# An antibody Fv against an OmpR/PhoB-type domain

The target was an OmpR/PhoB-type domain-containing protein from Actinomycetota.

Target sequence: MIVGEHKKMSSTTSGLSPQEHAVYSVLETHKGRVVSRYNLVREAQLTELSDRRCDALISAIRGHLGSDRIVTVRRRGWMLTD

Starting Fv, numbered sequentially along each chain: VH: QVQLQQSGPELVRPGASVKMSCKASGYTFTSNNIHWVKQRPGQALEWIGMITPKSGLITLNQKFRGKATLNVDKSSNTAYMQLSSLTSEDSAVYYCARGYVGMNYWGQGTTLTVSS VL: DIQMTQSPASLSASVGETVTITCRASENIENTLTWYQQKQGKSPQLLVYNTKNLGEGVPSRFSGSGSGTQFSLKINSLQPEDFGGYFCQHTFSSTVTFGGGTKLEVK

Backbone model:
């Protein structure tokens, strides 16, 4: 038991890639707000990421969180919800 | 200036556990990811895993499942790694590093020596 | 796991020369290739991420290229501070792997 760290300990292992972790971190930073594809790729430092690859990263994250935690907002981007 | 300050060297016996720390400063700790990397003398880098500090979400290299445990303490901007059931194969320098896809800031390393 | 194979393992060169180091991935990793420099006894330092993007403060004599499975790091007009170790890395899959490294030595 690590003193002073009980509330901060993590036991969750996701299997997500570094790119998927990066996308998740950006969405989490903006939780409850829509993040455009352009801003998502830029903030996650995923330069020259194809639209297809970006969609695959979102799909992988949905597989870990449940499909209703990330909302696609038509023509605007994605939003991580509560 | 971004800094990752790692805990000091450790000399431990086989079978023990050790906990290393990585204190981040100069940026918002929860706005980026922390990786842990092993380097044995004269050998290539070996990735242990990563953690997202805000959520605590972890990915471990399969090789280190059951060996390494990753945690963060957001209140102290510190990432931790515990290594268990130590053997001589665990003797190495261990780095923490910040980044999403490129690890752009690295700690100075923690040297672990496992010796009978 | 995706294996990263660097070549050459060792390279001798003189100040002012141009050198190229290669990295091959066992599978298509798209553009997720990163290069690091590591001086003996020191932490690695980011040189290039996503194949060709220079890290902050990295001199323009460094350049990265490639795609898919074949990647290169080129160092134009070597400076004394460029001698040391170089590693490639991918971030395409859930297990990150590094290349075995290239030691760049002064001739």

All structures and effects on binding described here were predicted by computer, and none was measured.

## The heavy-chain loops and the target helix around His21

As a result of heavy-chain S55D, predicted affinity was lost relative to the starting design, which served as the first template. Ser55, in CDR-H2, had rested against target Tyr24. Aspartate kept that contact and added a hydrogen bond to the tyrosine, while light-chain Asn50 lost its bond to target Thr47. The new bond may not have repaid the cost of placing a negative charge near target Glu28. Serine stayed.

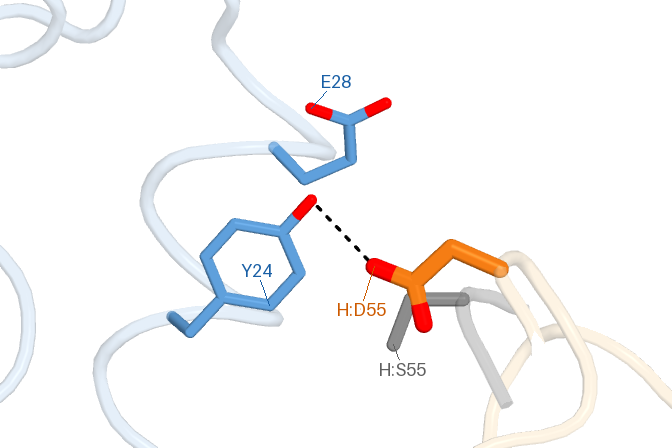
Heavy-chain S55D beside target Tyr24 and Glu28, with the old side chain in gray, the new one in orange and the target's residues in blue. Each close-up shows one of several predicted models, with close polar atoms joined by dashes; a bond that most other predictions lack is treated as absent in the text.

Checked in silico, heavy-chain Y100E looked like a downgrade. Tyr100, in CDR-H3, had lain across target Ala22, Ser25 and Ala44. Glutamate still reached Ala22 and hydrogen-bonded to target His21, but it left the other residues, and the pose shifted. Heavy-chain Asn33 lost its bond to target Ser25, and heavy-chain Thr52 its bond to His21. A patch of such small side chains probably suited a broad ring better than a carboxylate, and the template kept tyrosine.

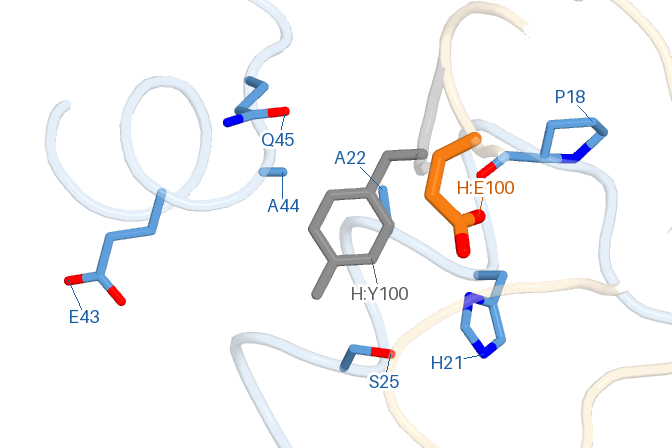
Heavy-chain Y100E among target His21, Ala22, Ser25 and Ala44.

With heavy-chain T59K, predicted binding went down sharply. Thr59, in CDR-H2, had hydrogen-bonded to target Ser14, His21 and the backbone of Leu16, while also touching Gly15. The variant could not be placed reliably on the target, so its contacts were unknown. A long, charged lysine presumably could not stand in for a short hydroxyl-bearing side chain in so close a network. It was discarded.

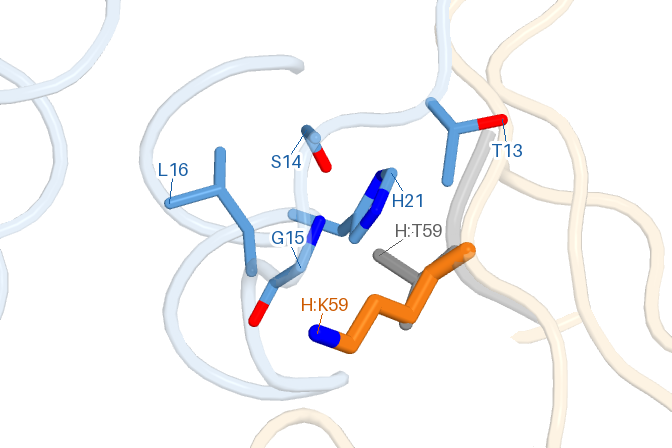
Heavy-chain T59K, laid onto the template's pose, with target Ser14, Gly15, Leu16 and His21.

Heavy-chain I58P brought a large loss of predicted affinity. Ile58 had worked through its main chain, which hydrogen-bonded to the backbone of target Thr12 and Ser14. This variant also had no dependable modelled arrangement. Proline lacks an amide hydrogen and restricts backbone geometry, and either property could have broken the pairing with the target loop. Isoleucine was retained.

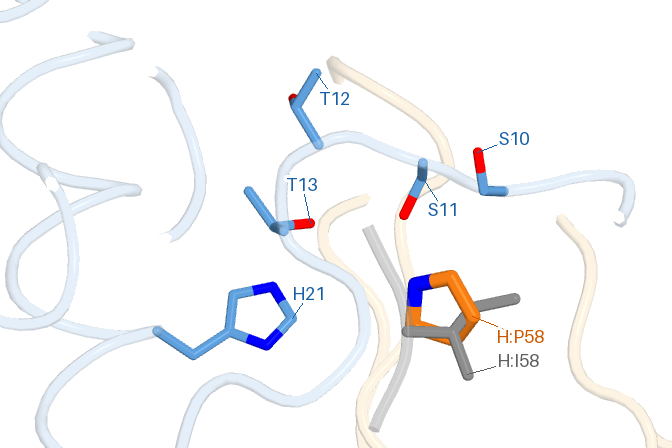
Heavy-chain I58P near target Ser11, Thr12 and Thr13.

In silico, heavy-chain K54L looked like an upgrade. Lys54, in CDR-H2, had lain against target Glu28 and hydrogen-bonded to its backbone, without forming a salt bridge. Leucine gave up the bond and kept the side-chain contact. The useful part of lysine may therefore have been its hydrocarbon stem, which leucine could replace with less flexibility and no charge to desolvate. This variant became the template.

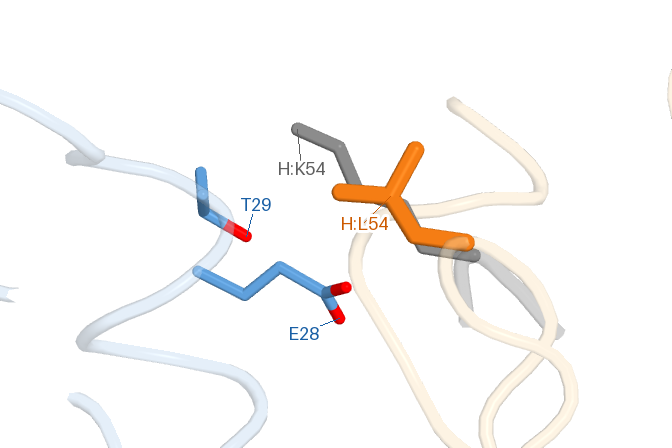
Heavy-chain K54L beside target Glu28 and Thr29.

What heavy-chain T52I did to predicted binding was to lower it. Thr52, in CDR-H2, had hydrogen-bonded to target His21. Isoleucine, similarly branched but without a hydroxyl, could only lean against His21 and Tyr24, and light-chain Ser94 lost touch with target Gly15. The added nonpolar contact apparently did not make up for the hydrogen bond, so threonine remained.

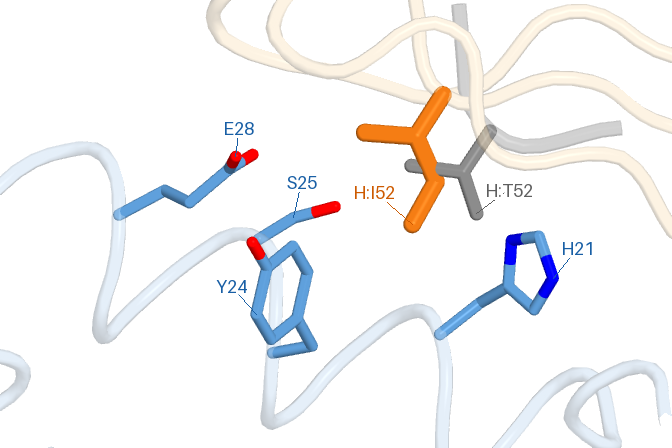
Heavy-chain T52I facing target His21, Tyr24, Ser25 and Glu28.

## The light-chain loops and neighbouring CDR-H3

As a result of light-chain N53S, predicted affinity was neither gained nor lost. Asn53, in CDR-L2, had both touched and hydrogen-bonded to target Thr47, and the shorter serine preserved the bond. Elsewhere, light-chain Lys52 lost its salt bridge to target Glu48, while CDR-H2 gained contacts with target Ser11. Either small polar residue seemed adequate, and the template was left unchanged.

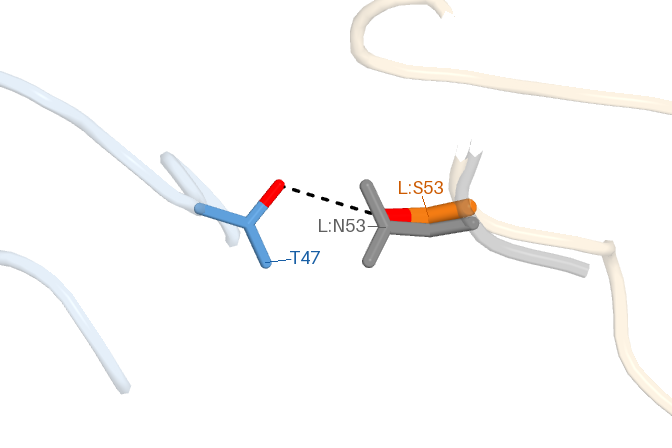
Light-chain N53S next to target Thr47.

When checked computationally, heavy-chain Y100F appeared to improve binding. Phenylalanine kept the tyrosine's contacts with target Ala22, Ser25 and Ala44, and also reached Gln45. The tyrosine hydroxyl had made no hydrogen bond to the target, so removing it may have let the ring settle without burying an unpaired polar group. Together with the glutamate variant, this suggested a preference for a nonpolar ring. Phe100 was carried forward.

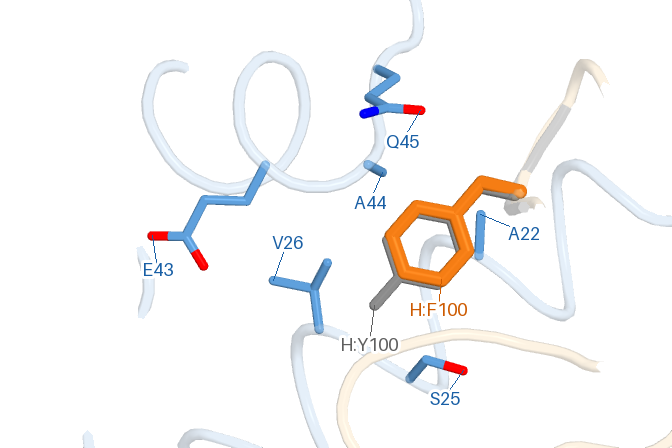
Heavy-chain Y100F with target Ala22, Ser25, Val26, Ala44 and Gln45.

With light-chain T91A, predicted binding went up. Thr91, in CDR-L3, had pressed against target Pro18, whereas alanine only grazed Pro18 and Gln19. The heavy chain adjusted: framework Trp47 met target Pro18, Thr52 gained a hydrogen bond to target Ser25, and Ser55 traded its contact with target Tyr24 for a bond to Glu28. Some contacts were lost, including that of heavy-chain Thr59 with target Gly15. The smaller side chain may have allowed the whole Fv to seat better, and Ala91 entered the template.

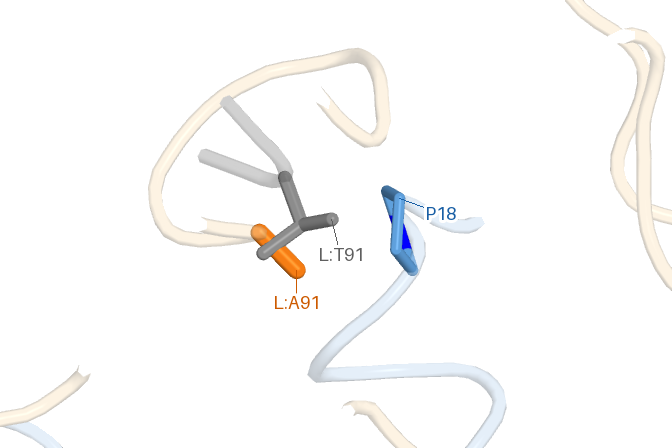
Light-chain T91A beside target Pro18.

Light-chain S94N left predicted affinity about where it was. Ser94, in CDR-L3, had only brushed target Pro18, and asparagine was similarly loose against Ser17 and Pro18. CDR-H2 gained backbone hydrogen bonds to target Thr12, but these brought no evident benefit. Position 94 seemed too peripheral for this exchange to matter, and serine stayed.

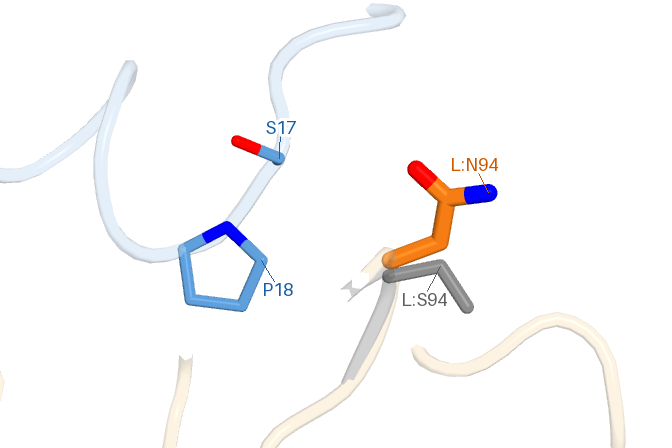
Light-chain S94N near target Ser17 and Pro18.

## Polar side chains in CDR-H2, CDR-L1 and CDR-H1

Examined in silico, heavy-chain S55A looked like a step down. In this template, Ser55 hydrogen-bonded to target Glu28. Alanine could not, and lay against target Tyr24 instead, while heavy-chain Thr52 lost its bond to target Ser25. Since aspartate had also fared worse, the position appeared to favor a small, neutral hydrogen-bond donor. Serine was again retained.

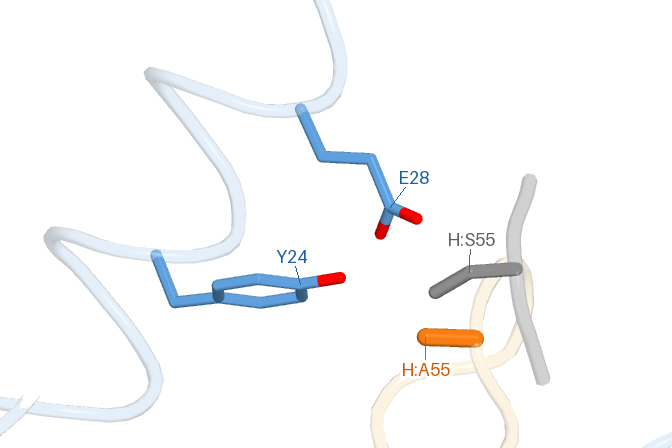
Heavy-chain S55A between target Tyr24 and Glu28.

What happened with light-chain E30S was that predicted binding fell steeply. Glu30, in CDR-L1, had hydrogen-bonded to both the side chain and the backbone of target Ser50. Serine made no lasting contact with the target. Heavy-chain Phe100 and Val101 also lost their backbone bonds to target Gln45, and a few new contacts elsewhere did not compensate. The glutamate's reach and carboxylate probably anchored this side of the interface, and it was kept.

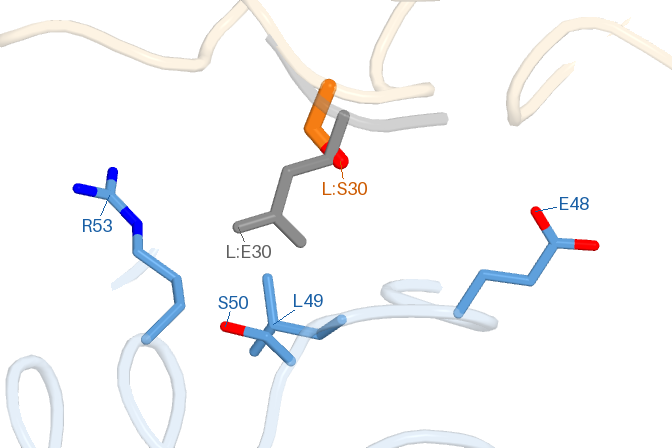
Light-chain E30S near target Glu48, Leu49, Ser50 and Arg53.

As a result of heavy-chain N33K, much predicted affinity was lost. Asn33, in CDR-H1, had hydrogen-bonded to Ser25 on the face of the target helix. The lysine variant yielded no trustworthy complex, so the cause could only be inferred. There was probably too little room for a long, charged side chain where a compact amide had fitted. The template kept asparagine.

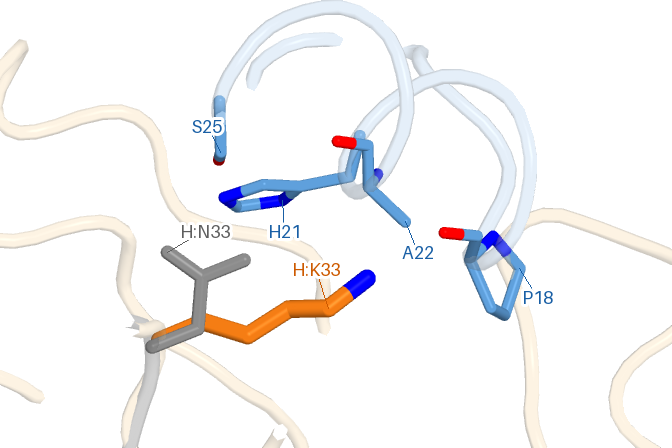
Heavy-chain N33K, laid onto the template's pose, with target Pro18, His21, Ala22 and Ser25.

## Along CDR-H3, CDR-H2 and CDR-L3

Checked in silico, heavy-chain G102A looked like a gain. Gly102, in CDR-H3, had hydrogen-bonded to target Gln45 through its backbone, and alanine did the same. The only other change was that heavy-chain Phe100 lost contact with target Glu43, so the contacts did not explain the improvement. Alanine is less flexible than glycine and may have steadied the loop in its bound shape. This variant became the template.

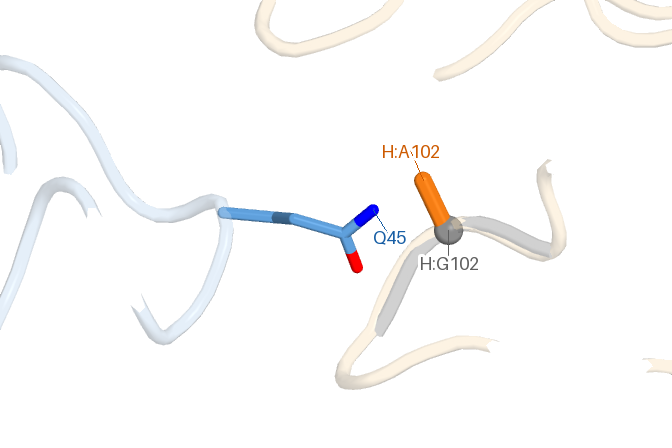
Heavy-chain G102A beside target Gln45.

With heavy-chain I51L, predicted binding stayed put. Ile51, in CDR-H2, had scarcely reached target His21, and leucine made only glancing contact with Ser11 and His21. The salt bridge from light-chain Lys52 to target Glu48 disappeared, as it had with light-chain N53S, again without a clear net penalty. Position 51 seemed to tolerate either isomer, and isoleucine remained.

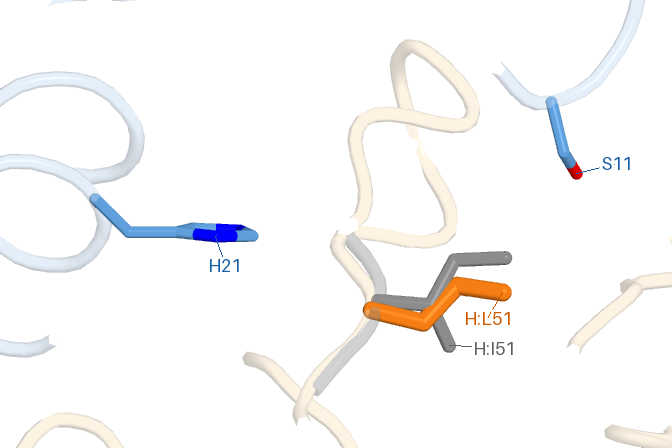
Heavy-chain I51L with target Ser11 and His21.

After light-chain S93A, predicted affinity was essentially unchanged. Serine and alanine at this CDR-L3 position both skimmed target Ser17 and Pro18. The hydroxyl had no partner on the target, which may be why its removal mattered little. The replacement was not adopted.

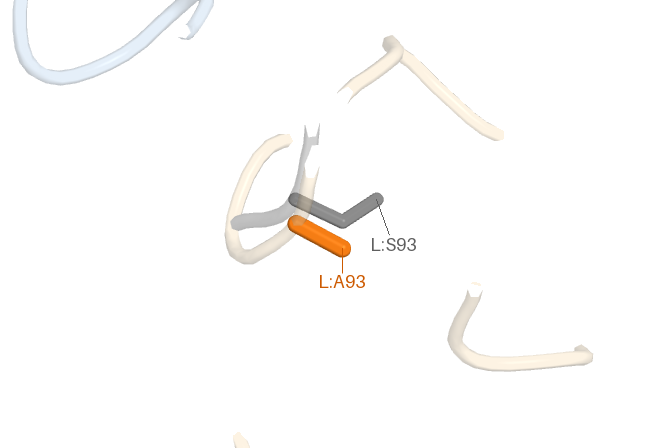
Light-chain S93A, with no target residue close enough to be drawn.

## The whole interface

The best design combined heavy-chain K54L+Y100F+G102A with light-chain T91A. It was predicted to bind far better than the starting design, and its interface was modelled with confidence.

Final sequence: VH: QVQLQQSGPELVRPGASVKMSCKASGYTFTSNNIHWVKQRPGQALEWIGMITPLSGLITLNQKFRGKATLNVDKSSNTAYMQLSSLTSEDSAVYYCARGFVAMNYWGQGTTLTVSS VL: DIQMTQSPASLSASVGETVTITCRASENIENTLTWYQQKQGKSPQLLVYNTKNLGEGVPSRFSGSGSGTQFSLKINSLQPEDFGGYFCQHAFSSTVTFGGGTKLEVK

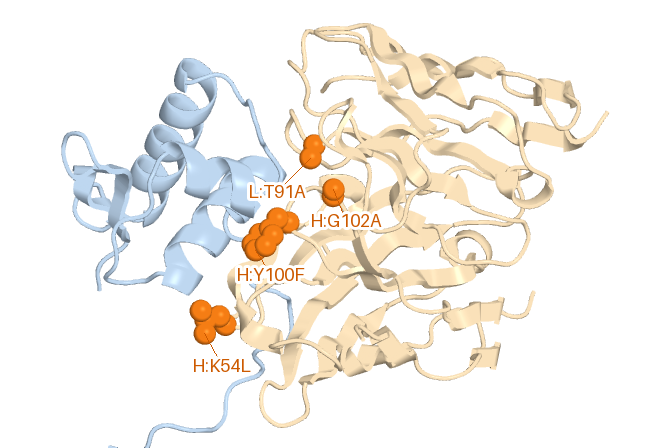
The final complex, with the target in pale blue, the binder in pale orange and the side chains that differ from the start as orange spheres.

Against target His21, Ser25, Glu28 and the loop around Ser14, the predictions favored compact, neutral hydrogen-bonding side chains: heavy-chain Asn33, Thr52, Ser55 and Thr59. They also favored a residue at heavy-chain position 58 whose backbone could pair with that loop. On the light chain, Glu30 appeared to need the length and hydrogen-bond acceptors to engage target Ser50.

Nonpolar side chains were favored where the old polar group seemed to contribute little: heavy-chain Phe100 over target Ala22 and Ala44, heavy-chain Leu54 against target Glu28, and a small light-chain Ala91 near target Pro18. Alanine was preferred to glycine at heavy-chain position 102, where the CDR-H3 backbone met target Gln45. Conservative replacements at heavy-chain position 51 and light-chain positions 53, 93 and 94 made little computed difference.

The predictions argued against lysine at heavy-chain positions 33 and 59, acidic residues at 55 and 100, and proline at 58. They also disfavored removing the hydroxyl of heavy-chain Thr52 or Ser55, or shortening light-chain Glu30 to serine.